# Shaping a nanobody against a MoaD/ThiS family protein

An arginine on one helix marks this site, with a strand and several leucines nearby. The target is a MoaD/ThiS family protein from Alphaproteobacteria, and the binder is a nanobody. All structures and effects on binding here are computed, not measured.

Target: MKILFFGRLADSLGRELELDVPETGCTVAELRGRLAGAVSSPGVRACIDRVIVADSARVLPHHEVAFVPPLSGG

Starting nanobody: QVQLVESGGGLVQAGGSLRLSCAASGFTFPILFRHWYRQAPGKEREWVAAIDVEDGSTHYADSVKGRFTISRDNAKNTVYLQMNSLKPEDTAVYYCNVIVRLRDGVMRQYWGQGTQVTVSS

A model of the two together, with the target as the first chain:
Amino acid sequence: MKILFFGRLADSLGRELELDVPETGCTVAELRGRLAGAVSSPGVRACIDRVIVADSARVLPHHEVAFVPPLSGG
Amino acid sequence: QVQLVESGGGLVQAGGSLRLSCAASGFTFPILFRHWYRQAPGKEREWVAAIDVEDGSTHYADSVKGRFTISRDNAKNTVYLQMNSLKPEDTAVYYCNVIVRLRDGVMRQYWGQGTQVTVSS
């Protein structure tokens, strides 16, 4: 599975991470815990295959996940 | 060459405690996160705990919260998993895992070979 990080997340963590997940997957909430504070900050959205999802959403090995910080003004 | 070496597994009675260790060596890129996973017989590997190397924050799967504690010793480049109040369902091979930041901002994970934990009733 590939995880992409945008904006200030890319600066603090990195642009992308190749992460192995089981065939049954994991939740977005679990990913935030595994990747700690920057990804869990208020307003950081999660996307699976370019669709914004809730933290209860399940991520599978073929998915592309993105974490997107809130937009700064304008 | 990078190495992750788990130790401290074994057989323990329910209600007992074990402490697992994971020593990291040979990493030339910064380690960002250290994780523990486990895989029980006939089940998928599951995440157990994480520690952020920079700020020391810790996170746990719901099934182990309050019983397991991840910690680190940076001088030894080692993380620990203190497992208390062990239950038969904690029986699994426990794997340590690290996430490093490579050049160009790509992050990569590495796995140890695992250590067996068996909890008898």
């Amino acid at each position: 599975m590939k995880i992409l990080f945008f904006g200030r997340l890319a600066d603090s963590l990195g642009r992308e991470l190749e992460l192995d997940v089981p065939e049954t997957g994991c939740t977005v909430a679990e990913l935030r815990g595994r990747l700690a504070g920057a990804v869990s900050s208020p307003g950081v959205r999660a996307c699976i295959d370019r669709v914004i999802v809730a933290d209860s959403a399940r991520v599978l090995p073929h998915h592309e996940v993105a974490f997107v910080p809130p937009l700064s003004g304008g | 060459q990078v190495q992750l070496v788990e130790s401290g597994g074994g057989l323990v009675q329910a209600g007992g405690s074990l402490r697992l260790s994971c020593a990291a060596s040979g990493f030339t890129f910064p380690i960002l996160f250290r994780h523990w996973y486990r895989q029980a017989p006939g089940k998928e590997r599951e995440w157990v705990a994480a520690i952020d190397v920079e700020d020391g924050s810790t996170h746990y799967a719901d099934s182990v919260k309050g019983r397991f504690t991840i910690s680190r010793d940076n001088a030894k480049n080692t993380v620990y998993l203190q497992m208390n109040s062990l239950k038969p369902e904690d029986t699994a091979v426990y794997y340590c895992n690290v996430i490093v930041r490579l050049r160009d901002g790509v992050m990569r994970q590495y796995w140890g070979q695992g250590t067996q934990v068996t909890v008898s009733s």

Numbering runs sequentially along each chain, not by an antibody scheme. Every variant edits the nanobody and is compared with the parent, the best design so far.

## 1. Position 109

Problem: In CDR3, Q109 packs on target L19 and hydrogen-bonds to D20. Is binding weaker or stronger with Q to W at position 109?

Solution: Weaker, by prediction. The variant finds no reliable placement, perhaps because the bulky ring fits poorly here.

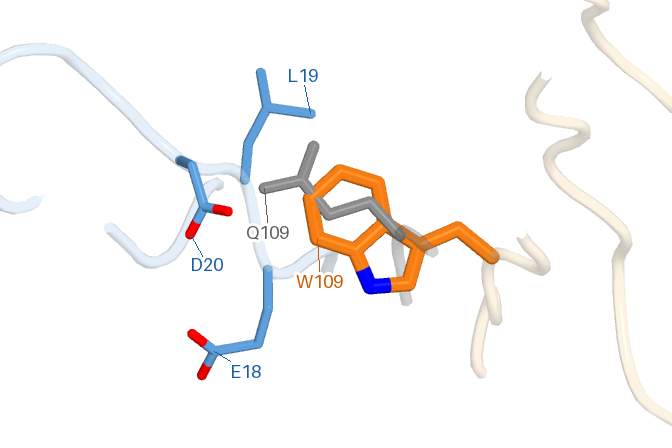
Q to W at position 109 near target E18, L19 and D20, with the old side chain gray, the new orange and the target blue. Throughout, dashed lines are the polar contacts of just the one model drawn; the text counts only contacts that most of the models share.

## 2. Positions 35 and 59

Problem: CDR1's H35 packs on target R34 and hydrogen-bonds to its backbone, while CDR2's H59 rests on target G33 and A36. Is binding preserved with H to D at position 35 and H to Q at position 59?

Solution: No, predicted binding is reduced. The complex is too uncertain to interpret, and neither edit can be singled out.

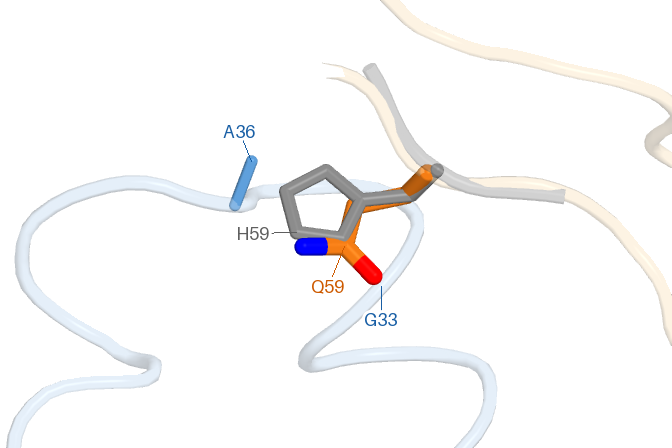
H to Q at position 59 near target G33 and A36.

## 3. Position 52

Problem: CDR2's D52 grazes target A36. Would D to G at position 52 be a gain or a loss?

Solution: A predicted gain, and this becomes the parent. Glycine still only grazes A36, but binder F33 now reaches target A38, while binder Y37, V106 and M107 give up some contacts. Removing a charged side chain may let the loops settle closer.

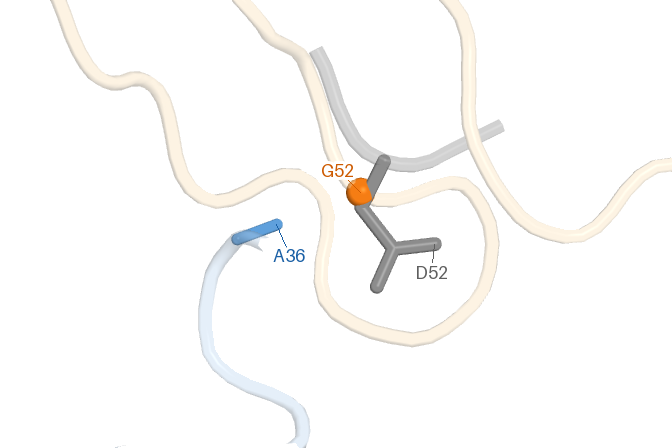
D to G at position 52 near target A36.

## 4. Position 33

Problem: CDR1's F33 packs on target L13, L35, A36 and A38. How does the variant with F to W at position 33 bind?

Solution: About as the parent does, in the model, so the parent stays. Tryptophan keeps both leucines and swaps alanine packing for hydrogen bonds to the backbone of target L35 and A36, apparently an even trade.

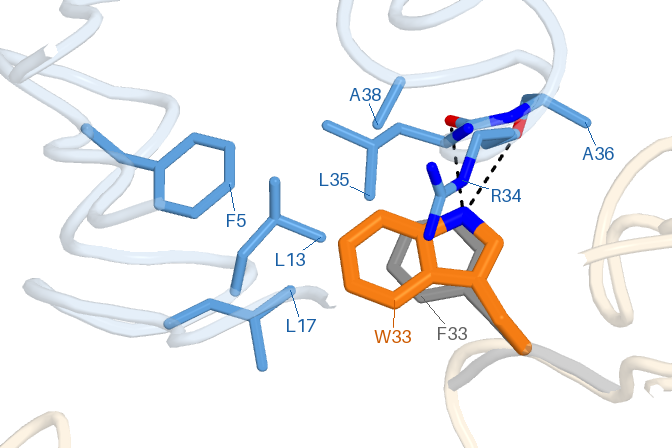
F to W at position 33 among target L13, L35, A36 and A38.

## 5. Positions 34 and 57

Problem: The binder's own R34, in CDR1, has no lasting target contact, and CDR2's S57 brushes target A36 and G37. Is binding weaker or stronger with R to M at position 34 and S to A at position 57?

Solution: Stronger, by prediction, and both edits carry forward. Neither new residue adds contact, but binder V106 and M107 regain interactions with target E16, and binder Q109 with target L19. The effect seems indirect and cannot be assigned to either edit.

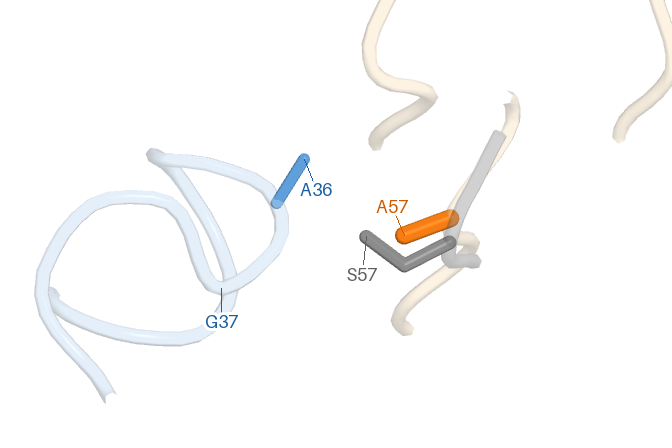
S to A at position 57 near target A36 and G37.

## 6. Positions 50 and 57

Problem: In CDR2, A50 packs on target R34 and A57 skims target A36. Is binding preserved with A to E at position 50 and A to L at position 57?

Solution: No, predicted binding is greatly reduced, with no dependable docking. Glutamate can pair with arginine but may lack room here, although the leucine could also be responsible.

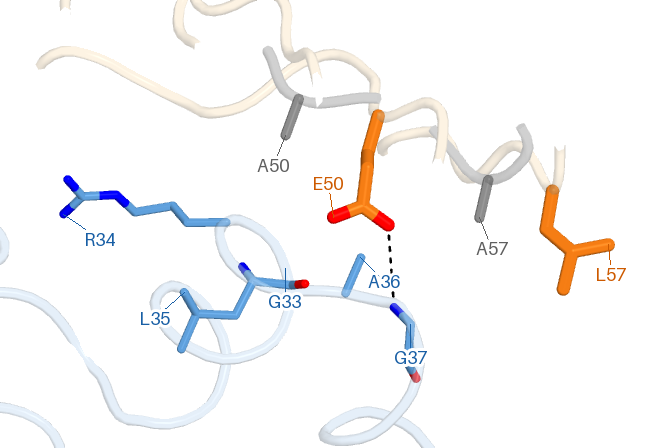
A to E at position 50 and A to L at position 57 beside target G33 through G37.

## 7. Position 35

Problem: Binder H35 hydrogen-bonds to the backbone of target R34. Would H to M at position 35 be a gain or a loss?

Solution: A large predicted loss. Methionine packs on R34 but cannot replace the hydrogen bond, which probably helps anchor CDR1. Binder F33 also loses target A38.

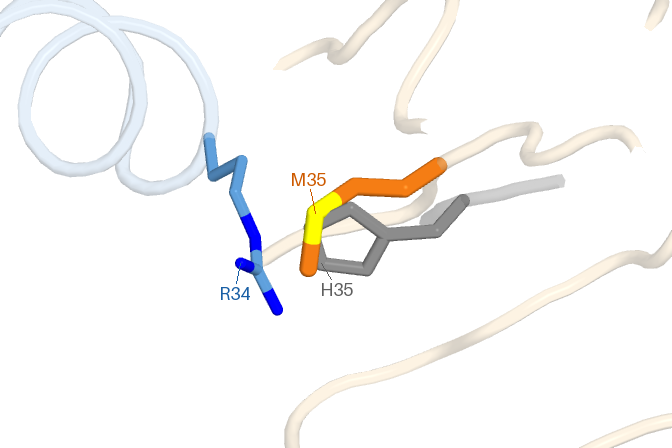
H to M at position 35 near target R34.

## 8. Position 106

Problem: CDR3's V106 packs on target E16. How does the variant with V to T at position 106 bind?

Solution: Far more weakly than the parent, in the model. Threonine only brushes target R15 and E16, and binder Q109 loses target L19. Since the shapes are similar, replacing a methyl with a polar hydroxyl may be the cost.

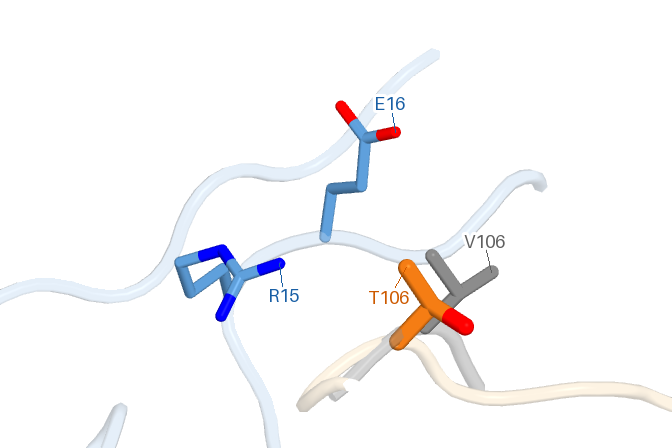
V to T at position 106 near target R15 and E16.

## 9. Position 107

Problem: CDR3's M107 packs on target F5, L13, G14 and L17 and pairs backbones with E16. Is binding weaker or stronger with M to L at position 107?

Solution: Neither, by prediction, so methionine stays. Leucine keeps the backbone pairing and reaches target F5, L13 and L17, apparently filling this hydrophobic patch equally well.

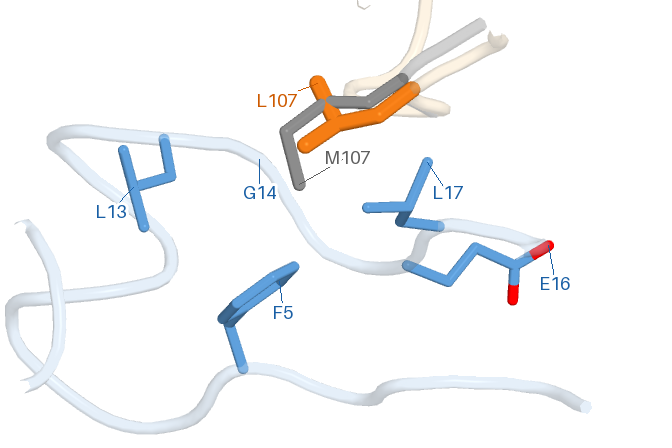
M to L at position 107 among target F5, L13, E16 and L17.

## 10. Position 109

Problem: Binder Q109 now packs on target L19 and hydrogen-bonds to the E18 backbone. Is binding preserved with Q to E at position 109?

Solution: Preserved and improved, the model predicts, giving a new parent. Glutamate keeps L19 and bonds to the backbone of target D20. Binder G105 gains backbone pairing with target E16 as V106 loses its packing there. A carboxylate accepts backbone hydrogen bonds well, which may explain the gain.

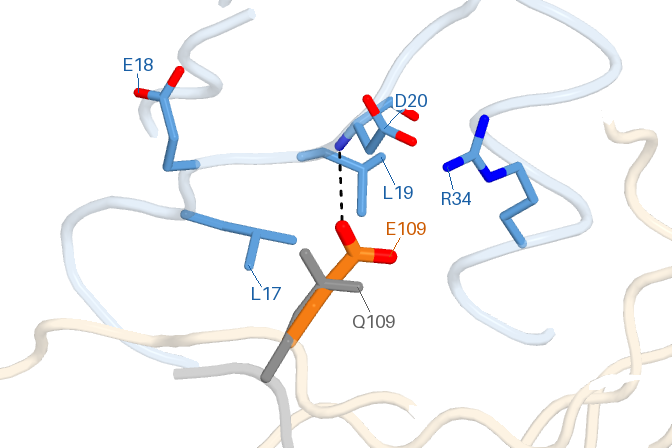
Q to E at position 109 near target E18, L19 and D20.

## 11. Position 57

Problem: Binder A57 lies just within reach of target A36. Would A to E at position 57 be a gain or a loss?

Solution: Neither one, by prediction, so alanine stays. Glutamate also only skims A36, suggesting a peripheral position, although binder L32 and R101 lose contacts with target L13 and D11, respectively.

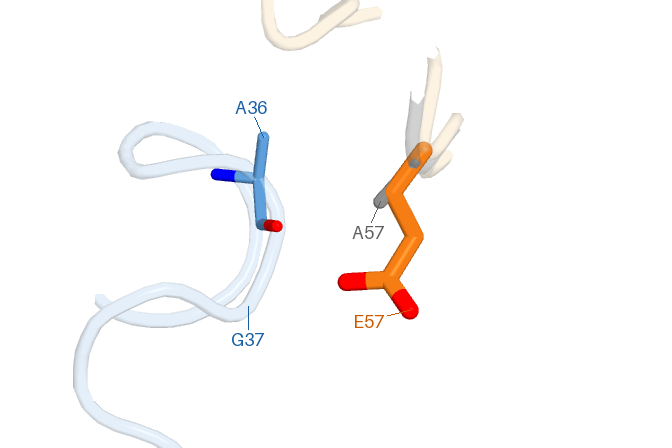
A to E at position 57 near target A36 and G37.

## 12. Position 109

Problem: Binder E109 packs on target L19 and bonds to the D20 backbone. How does the variant with E to Y at position 109 bind?

Solution: Much more weakly than the parent, in the model. Tyrosine hydrogen-bonds to target D20 but packs on E18 instead of L19. As with tryptophan, the ring may be too bulky.

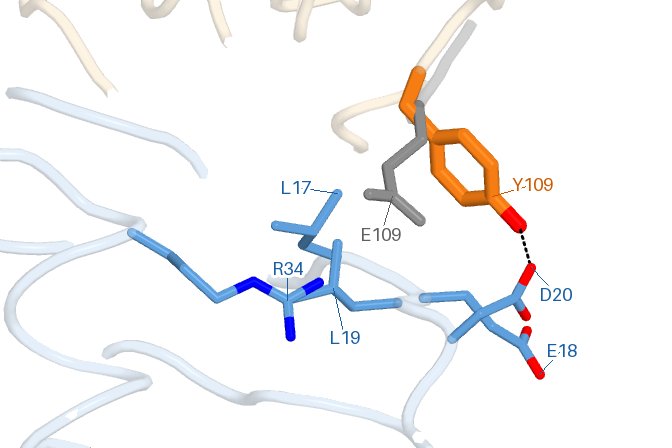
E to Y at position 109 near target E18, L19 and D20.

## 13. Position 32

Problem: CDR1's L32 packs on target L13. Is binding weaker or stronger with L to F at position 32?

Solution: Much weaker, by prediction. Phenylalanine still packs on L13, so the contacts do not explain the drop.

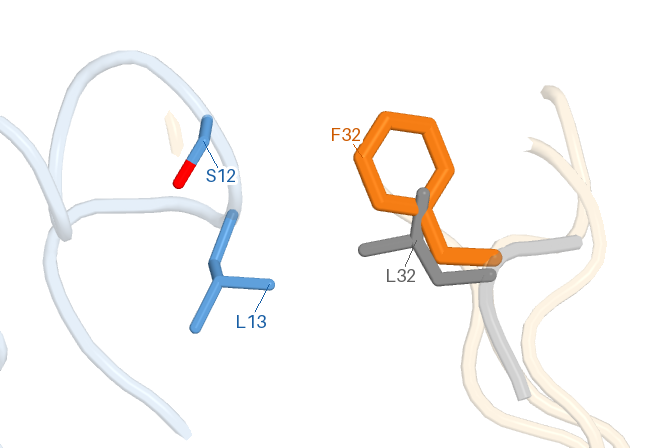
L to F at position 32 near target S12 and L13.

## 14. Position 106

Problem: Binder V106 now only brushes target R15 and E16. Is binding preserved with V to I at position 106?

Solution: Yes, predicted binding is essentially preserved, and valine stays. Isoleucine packs on target E16. Unlike threonine, it is both branched and nonpolar, which may be what this position needs.

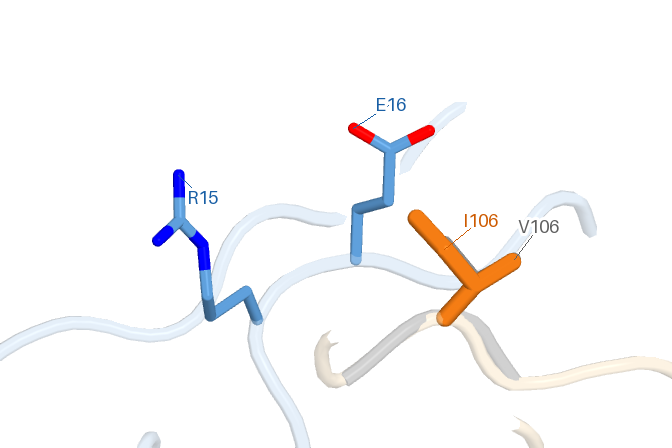
V to I at position 106 near target R15 and E16.

## 15. Position 107

Problem: Binder M107 covers target F5, L13, G14, E16 and L17. Would M to T at position 107 be a gain or a loss?

Solution: A large predicted loss. Threonine keeps the E16 backbone pairing and bonds to the L13 backbone, but packs only on L17, and binder R101 shifts its contacts. A short polar residue probably leaves the hydrophobic patch underfilled.

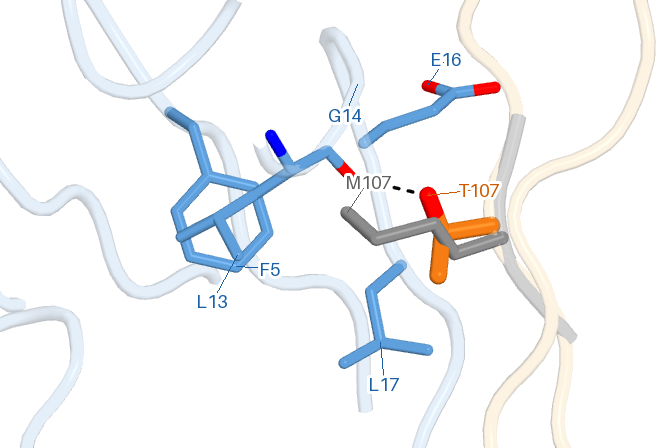
M to T at position 107 among target F5, L13, E16 and L17.

## 16. Positions 32 and 106

Problem: Binder L32 packs on target L13, and binder V106 grazes target R15 and E16. How does the variant with L to E at position 32 and V to D at position 106 bind?

Solution: Far more weakly than the parent, in the model, with no trustworthy placement. Charge beside target L13, or an acid beside target E16, could be responsible.

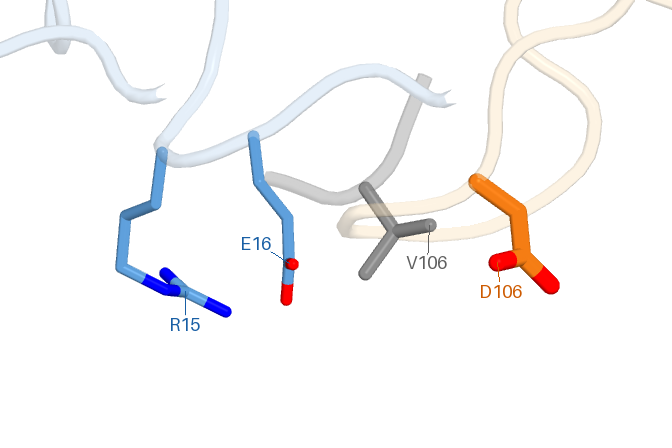
V to D at position 106 near target R15 and E16.

## 17. Positions 29 and 109

Problem: CDR1's F29 makes no lasting target contact, while binder E109 holds target L19 and the D20 backbone. Is binding weaker or stronger with F to D at position 29 and E to P at position 109?

Solution: Weaker, by prediction. D29 stays off the target, and P109 only skims target L17 and E18. Binder H59 loses target G37, and G105 loses target E16, though V106 packs there again. Proline may disturb the strand, but the edits cannot be separated.

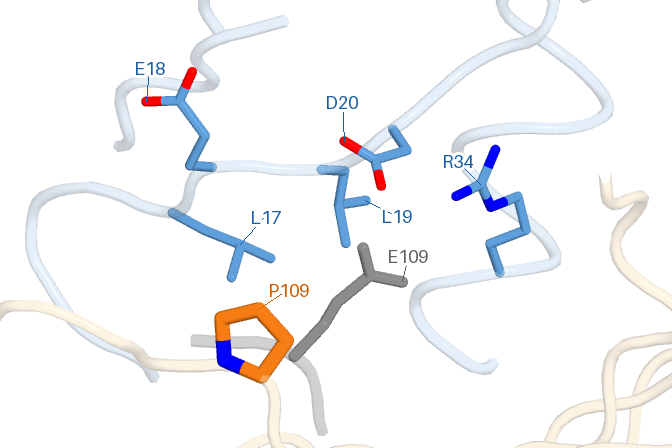
E to P at position 109 near target L17, E18, L19 and D20.

## What the target favors

The best design is variant 10, with R to M at position 34, D to G at position 52, S to A at position 57 and Q to E at position 109. It is predicted to bind far better than the start, with a confidently modelled interface.

Final nanobody: QVQLVESGGGLVQAGGSLRLSCAASGFTFPILFMHWYRQAPGKEREWVAAIGVEDGATHYADSVKGRFTISRDNAKNTVYLQMNSLKPEDTAVYYCNVIVRLRDGVMREYWGQGTQVTVSS

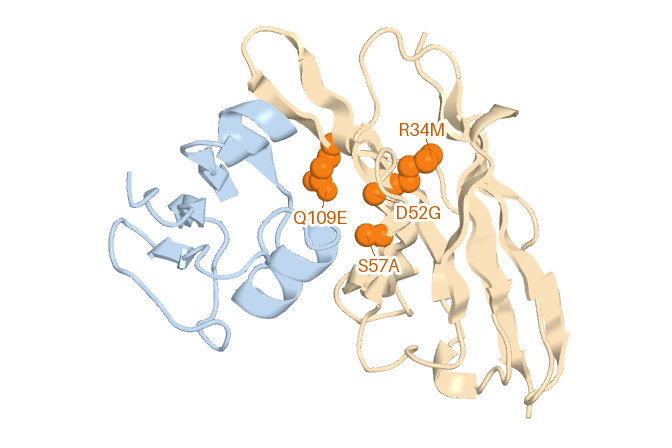
The final complex, with the target pale blue, the binder pale orange and side chains that differ from the start as orange spheres.

The predictions favor surrounding target R34 with binder H35, Y37, W47 and A50, keeping histidine's backbone hydrogen bond. The hydrophobic surface around target L13 suits leucine at binder position 32, phenylalanine or tryptophan at 33, and methionine or leucine at 107. CDR3 pairs backbones with target R15 and E16, and does best with valine or isoleucine at 106 and glutamate at 109. Glycine is favored at 52, while 57 accepts alanine or glutamate.

The predictions argue against aromatic rings at binder positions 32 and 109, methionine at 35, and threonine at 106 or 107.